# Mutating a nanobody against a Trp-rich bacterial protein

A tryptophan in a loop, one residue from the end of the chain, was the most distinctive feature of this binding site. It belonged to the target, a TIGR02450 family Trp-rich protein from Betaproteobacteria. The rest of the site lay mostly on strands and mixed hydrophobic side chains with charged ones.

The target sequence: MPVRLNPRKLLLSKWTAVQPQHKEKHFLVTRVLLPDDPSQPITEVELEAVYTRRSRIIAWQALTDSSCWRQGWL

The starting binder, a 115-residue nanobody (VHH): QLQLVESGGGLVQAGGSMRLSCAASRNIGYYLMGWHRQAPGKQRELVAKIFRTYTDYADSVKGRFTISRDNTKNTVYLQMNSLKVEDTAVYYCAAEKLGEDKEYWGQGTQVTVSS

All structures and binding outcomes here were computed, not measured in the lab. Residues are numbered sequentially along each chain, without an antibody numbering scheme.

In the starting model, all three of the nanobody's binding loops reached the target. From CDR1, Leu32 rested against target Lys14 and that tryptophan, Trp73. CDR2 supplied Lys49, Phe51, Arg52, Tyr54 and Asp56, while CDR3 supplied Glu96 and Leu98. Each mutant was made from the best design so far, called the baseline, and compared with it. Every mutation was in the binder.

(1) When Arg52→Phe and Tyr54→His were introduced together in CDR2, the predicted verdict for binding was a large impairment. Arg52 had formed a salt bridge with target Glu48 while lying against the like-charged target Arg53. Tyr54 had covered target Leu12 and Thr30 and hydrogen-bonded to the same glutamate. The mutant could not be placed reliably on the target, so its contacts were unknown. Changing both partners of target Glu48 may have been costly, but neither mutation could be blamed alone.

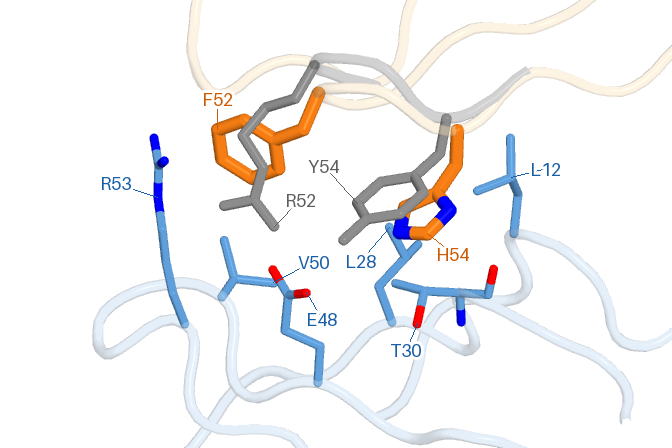
Arg52→Phe and Tyr54→His laid onto the earlier design's pose near target Leu12, Thr30, Glu48 and Arg53, with old side chains in gray, new ones in orange and target residues in blue. These views use one predicted model apiece and draw its polar contacts as dashes; the discussion ignores those that don't recur across predictions.

(2) The mutant with Tyr30→Leu in CDR1 and Asp56→Met in CDR2 was judged beneficial for predicted binding. Binder position 30 stayed peripheral, trading a faint touch on target Val50 for one on Trp73. Met56 lay against target Leu11 and Leu12, as Asp56 had. A flexible, nonpolar methionine plausibly suited those leucines better than a carboxylate, which is costly to remove from water, although the mutations were not tested separately. Both were carried into the new baseline.

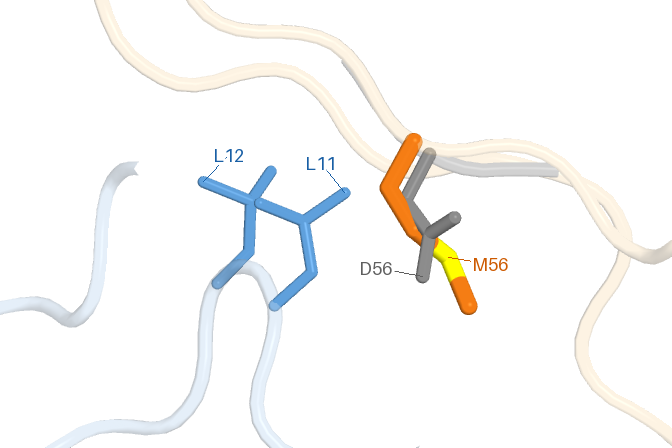
Asp56→Met beside target Leu11 and Leu12.

(3) Tyr54→Asn, in CDR2, went down as a predicted regression from the baseline. The tyrosine had been in contact with target Leu12, Thr30 and Glu48, with a hydrogen bond to the last. Asparagine kept only target Thr30. It can form hydrogen bonds too, but it was probably too short to span this patch as the aromatic ring had. Tyr54 stayed.

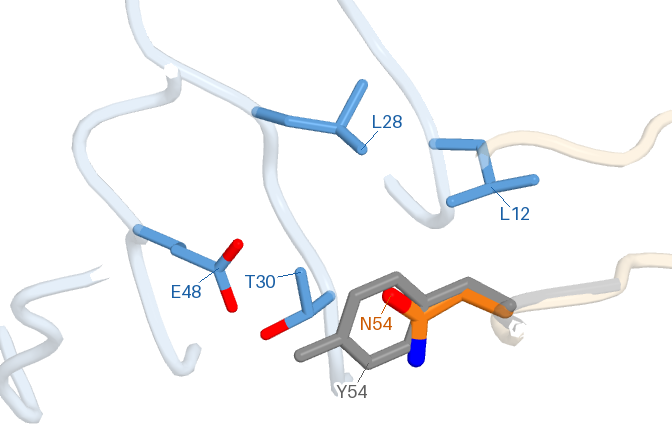
Tyr54→Asn with target Leu12, Leu28, Thr30 and Glu48.

(4) Phe51→Ile, also in CDR2, left predicted affinity about level. Phenylalanine had sat against a hydrophobic group of target residues, Leu28, Val50 and Trp73, whereas isoleucine only grazed target Leu12, Leu28 and Trp73. The looser packing carried no clear penalty, which the contacts did not explain. The baseline kept Phe51.

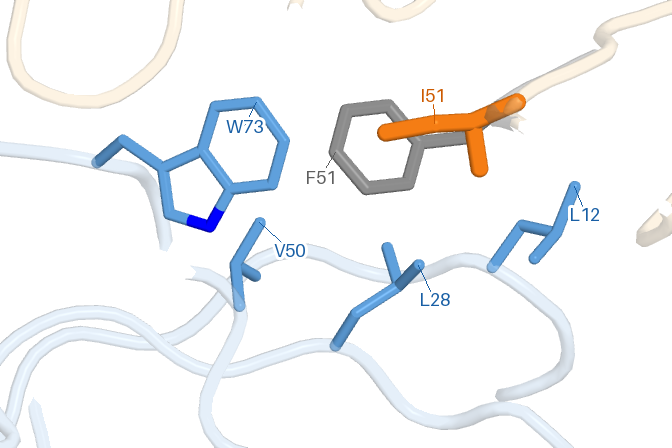
Phe51→Ile among target Leu12, Leu28, Val50 and Trp73.

(5) With Leu98→Pro introduced in CDR3, the verdict for modelled binding was improvement. Leucine had nestled against target His26, Val50 and Trp73. Proline kept these neighbours and added target Tyr51, through both packing and a backbone hydrogen bond, while binder Asp101 lost its contact with target Leu74. Proline is compact and restricts the backbone, so it may have settled the loop against this largely aromatic patch. This mutant became the baseline.

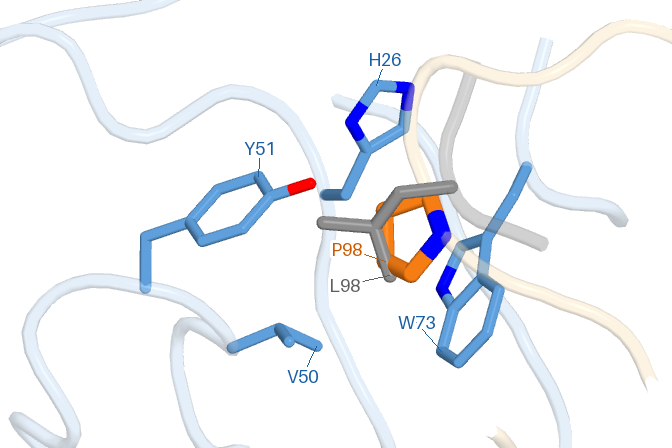
Leu98→Pro with target His26, Val50, Tyr51 and Trp73.

(6) The CDR3 pair Lys97→Ile and Pro98→Leu was rated strongly detrimental to predicted binding. Going back to leucine gave up the packing and hydrogen bond with target Tyr51. Lys97 had only brushed target Tyr51 and Trp73, and Ile97 brushed just the tryptophan. Undoing the previous gain probably explained part of the drop. Its size suggested a cost at binder position 97 too, though such light contacts offered no clear reason. Neither mutation was kept.

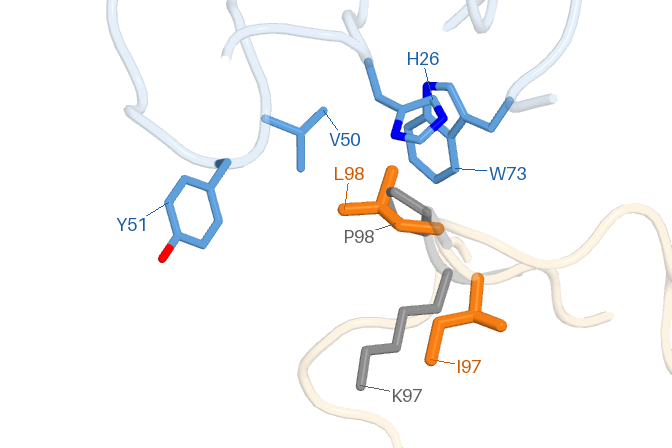
Lys97→Ile and Pro98→Leu near target His26, Val50, Tyr51 and Trp73.

(7) Leu32→Trp, in CDR1, registered as a large computed regression from the baseline. Leucine had fitted against target Lys14 and Trp73, and with tryptophan there was no trustworthy model of the complex. A reasonable guess was that the rigid, much larger indole did not fit the space beside those target side chains. Leu32 was retained.

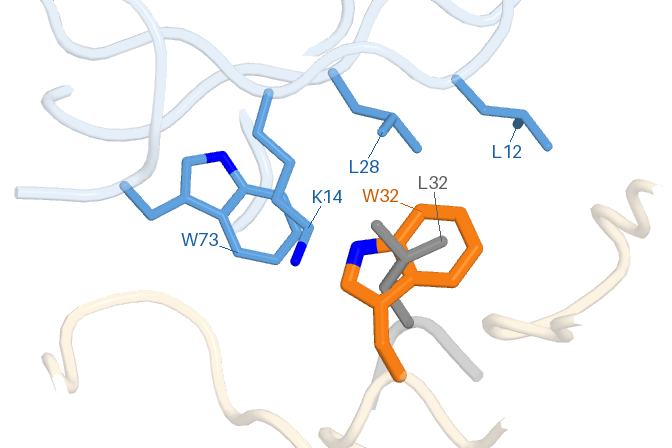
Leu32→Trp with target Leu12, Lys14, Leu28 and Trp73.

(8) Pro98→Ile gave rough parity in predicted affinity. Isoleucine met the same target residues as proline, His26, Val50, Tyr51 and Trp73, but lacked the backbone hydrogen bond to the tyrosine. That bond therefore seemed dispensable. Isoleucine branches close to the backbone and may have offered a similar mix of nonpolar surface and limited flexibility. The baseline kept proline.

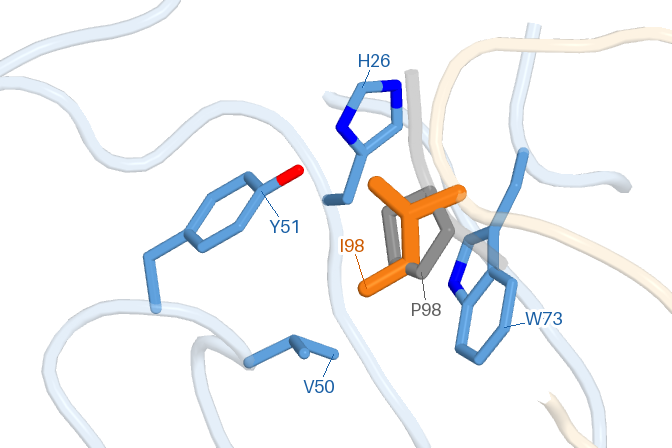
Pro98→Ile beside target His26, Val50, Tyr51 and Trp73.

(9) When Arg52→Trp was introduced in CDR2, the predicted verdict was essentially no change. The salt bridge to target Glu48 and a hydrogen bond to the backbone of target Val50 disappeared, but so did the positive charge next to target Arg53, against which the tryptophan still lay. Elsewhere, binder Leu30 gained contact with target Tyr51, and binder Tyr54 slipped off target Leu12. Lost attraction and relieved repulsion may have roughly cancelled. Arg52 stayed.

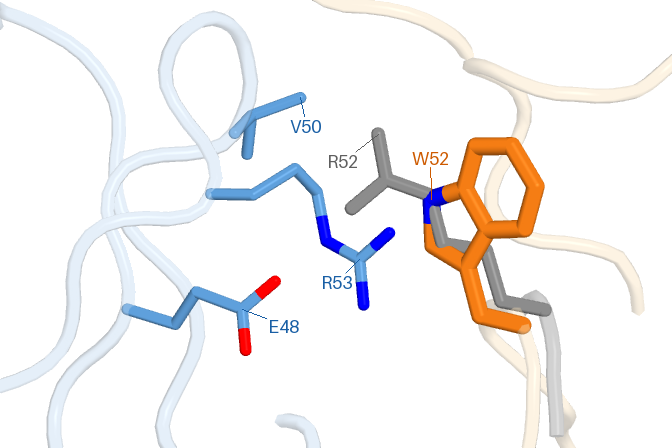
Arg52→Trp with target Glu48, Val50 and Arg53.

(10) The mutant combining Glu96→Gln and Lys97→Tyr in CDR3 was judged highly detrimental to modelled binding. Glu96 had made a salt bridge with target Lys14; neutral glutamine made a hydrogen bond instead and leaned on target Trp73. Tyr97 skimmed that tryptophan and lost the lysine's light touch on target Tyr51. The disturbance also spread: binder Arg52 and Tyr54 lost their hydrogen bonds to target Val50 and Glu48, respectively, and binder Pro98 left target His26. This suggested a shift across the interface, which could not be assigned to either mutation. Both were dropped.

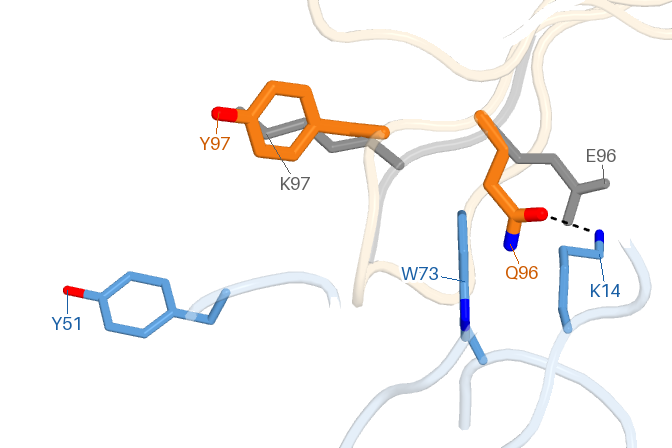
Glu96→Gln and Lys97→Tyr near target Lys14, Tyr51 and Trp73.

(11) Pro98→Arg came in as a steep predicted regression from the baseline. Arginine still reached target His26, Val50 and Trp73, but it neither lay against target Tyr51 nor hydrogen-bonded to it. A long, flexible, charged side chain was probably a poor match for a patch that had accommodated compact nonpolar ones. The baseline was unchanged.

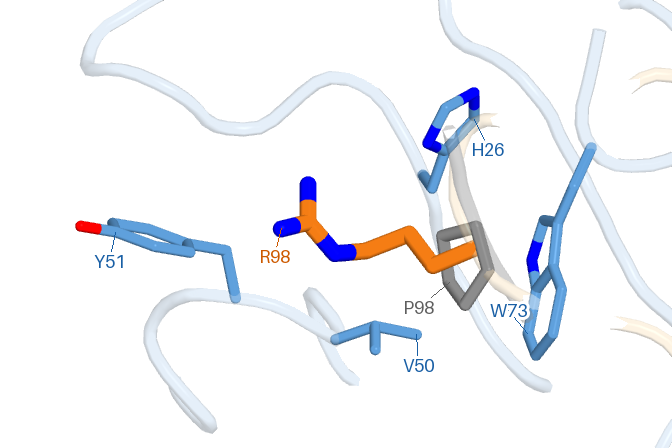
Pro98→Arg with target His26, Val50, Tyr51 and Trp73.

(12) Lys49→Ile, in CDR2, led to a large loss of predicted affinity. In the baseline, the lysine rested on target Leu12 and donated a hydrogen bond to its backbone. Isoleucine preserved the packing, but its side chain could form no such bond. This mutant could not show whether the cost came from that bond, from losing polarity in general or from the branched shape. Lys49 was kept.

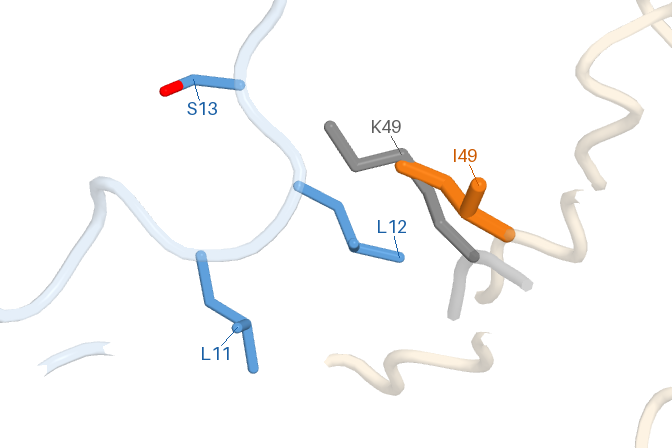
Lys49→Ile beside target Leu11, Leu12 and Ser13.

(13) With Pro98→Gly introduced, the expected effect on binding was severe impairment. Glycine made only glancing contact with target His26, Tyr51 and Trp73, losing target Val50 and the backbone hydrogen bond to the tyrosine. Binder Tyr54 also came away from target Leu12. With no side chain, glycine likely left the patch uncovered and the loop more mobile. Proline remained.

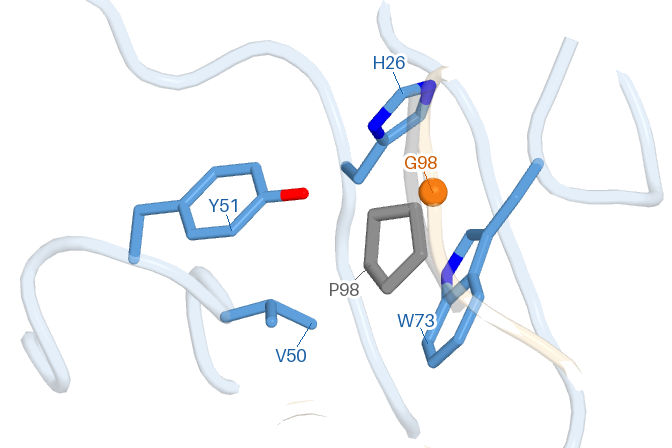
Pro98→Gly near target His26, Val50, Tyr51 and Trp73.

(14) The charge reversal Arg52→Glu was rated inconsequential for predicted binding. Arginine had paired with target Glu48 while sitting near the like charge of target Arg53. Glutamate did the opposite, bridging to the target's arginine while sitting near its glutamate. The hydrogen bond to target Val50 was lost, as was binder Tyr54's contact with target Leu12. Because the target presented both charges here, either sign apparently bought an attraction at the price of a repulsion. The baseline kept Arg52.

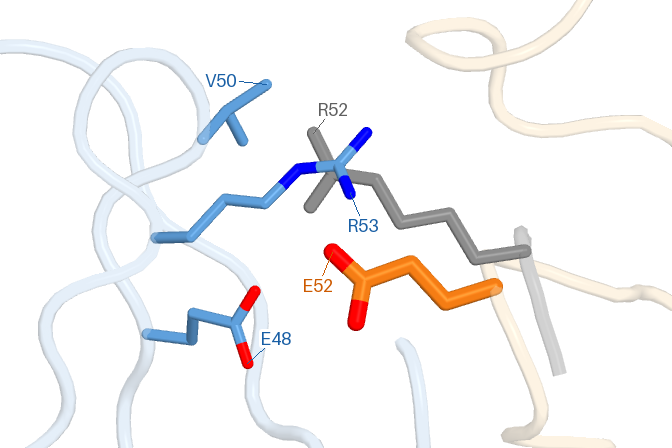
Arg52→Glu with target Glu48, Val50 and Arg53.

(15) Glu96→Thr, in CDR3, registered no real change from the baseline in computed binding. Glutamate's packing and salt bridge with target Lys14 gave way to a hydrogen bond with the same lysine, so a small, neutral, polar partner appeared sufficient. This also made the missing salt bridge alone an unlikely explanation for mutant 10. Glu96 stayed.

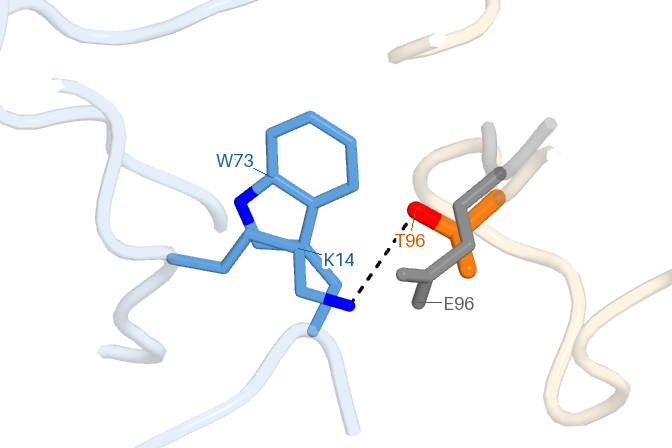
Glu96→Thr beside target Lys14 and Trp73.

(16) Lys49→Glu left predicted affinity roughly at parity. Glutamate lost the hydrogen bond to the backbone of target Leu12 and only grazed target Leu12 and Lys14. Set beside the isoleucine mutant, this argued that the bond was not essential. Binder position 49 may instead have preferred a flexible polar side chain of either charge, though the contacts did not settle the matter. The mutation was not carried forward.

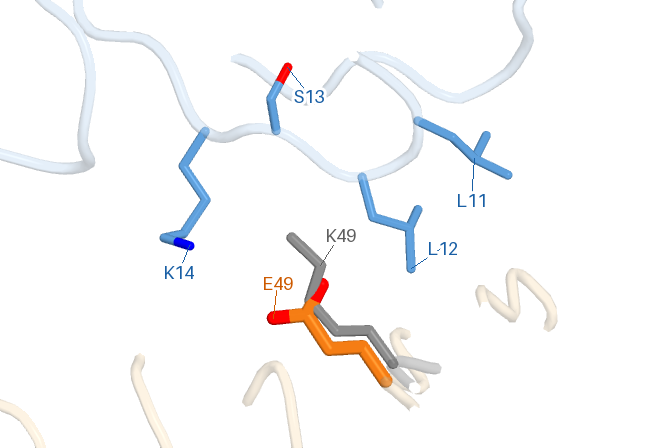
Lys49→Glu with target Leu11, Leu12, Ser13 and Lys14.

(17) When Glu96→Arg was introduced, the predicted verdict for binding was a major impairment. The glutamate had paired with target Lys14, and the arginine mutant yielded no dependable binding arrangement. Placing a bulky positive side chain opposite that lysine probably caused repulsion, crowding or both, which the small threonine would have avoided. The baseline stood.

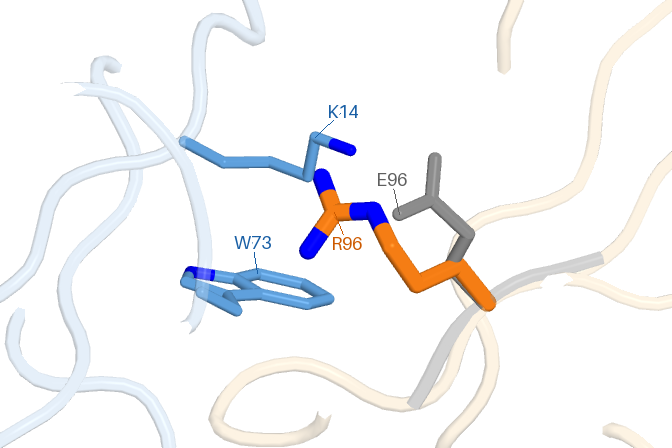
Glu96→Arg laid onto the earlier design's pose, with target Lys14 and Trp73.

(18) The Phe51→Trp mutant was judged beneficial for predicted binding. In the current baseline, this CDR2 phenylalanine made firm contact only with target Leu28. Tryptophan spread across target Leu12, Leu28 and Val50 and hydrogen-bonded to target Glu48. Meanwhile, binder Tyr54 lost its packing on target Leu12 and its bond to Glu48, and binder Arg52 lost its bond to the backbone of target Val50. The indole, a broad nonpolar ring system with an NH donor, seemed to take over part of Tyr54's role. Trp51 joined the baseline.

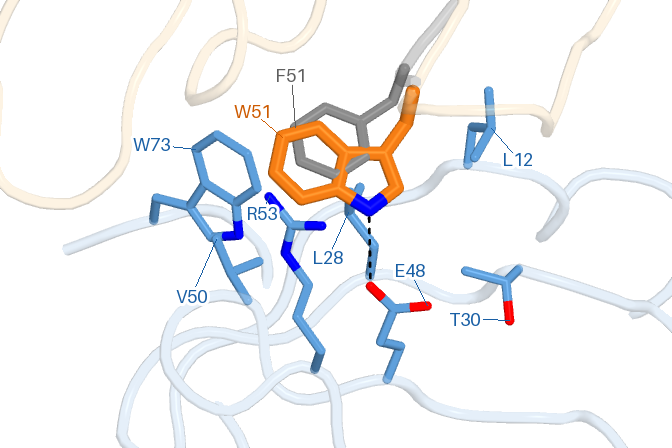
Phe51→Trp among target Leu12, Leu28, Glu48, Val50 and Trp73.

(19) Pro98→Met went down as a predicted regression from that baseline. With Trp51 present, proline lay against target His26, Val50 and Trp73 but no longer against Tyr51. Methionine touched all of these, including the target tyrosine, and still fared worse, so the contacts did not explain the result. Its flexibility may have cost more than its reach gained. Proline was kept.

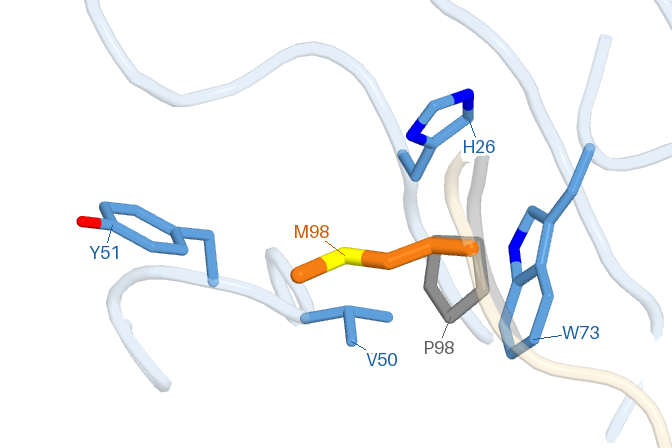
Pro98→Met with target His26, Val50, Tyr51 and Trp73.

The best design overall was mutant 18, which carried Tyr30→Leu, Phe51→Trp, Asp56→Met and Leu98→Pro. Its predicted binding ranked far above that of the start, and its interface was modelled with moderate confidence.

Its sequence: QLQLVESGGGLVQAGGSMRLSCAASRNIGLYLMGWHRQAPGKQRELVAKIWRTYTMYADSVKGRFTISRDNTKNTVYLQMNSLKVEDTAVYYCAAEKPGEDKEYWGQGTQVTVSS

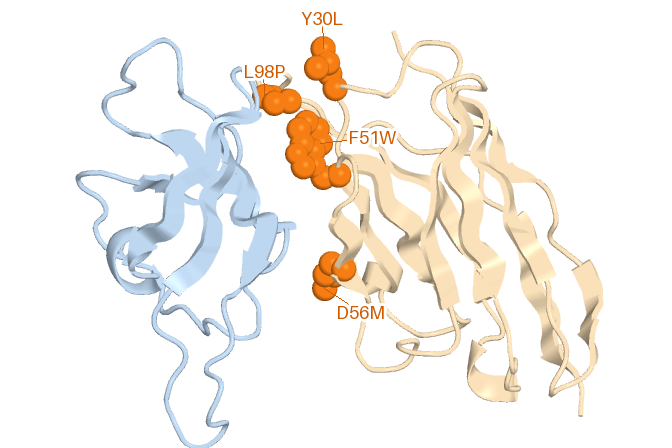
The whole final complex, with the target in pale blue, the binder in pale orange and the side chains that differ from the start as orange spheres.

Taken together, the predictions favored well-fitted nonpolar side chains over the target's hydrophobic patches. At binder position 51 they preferred tryptophan, which covered target Leu12, Leu28 and Val50 while bonding to Glu48. At binder position 98, facing target His26, Val50 and Trp73, they preferred a compact, conformationally restricted residue, either proline or isoleucine. Methionine at binder position 56, against target Leu11 and Leu12, was favored too, though only tested together with binder Leu30. Binder Leu32 and Tyr54 each did better than the replacement tried on its own.

The charged positions of the binder allowed more freedom. The predictions accepted glutamate or threonine at 96 as a partner for target Lys14, and lysine or glutamate at 49. Position 52, beside the target's opposing Glu48 and Arg53, took arginine, glutamate or tryptophan about equally well.

The binder residues to avoid, by these predictions, were a bulky tryptophan at 32, isoleucine at 49, a short asparagine at 54, a positive arginine at 96, and glycine or arginine at 98, where leucine and methionine also fell short of proline. Both mutants that replaced binder Lys97 fared far worse, but each carried another mutation, so keeping that lysine was only the cautious choice.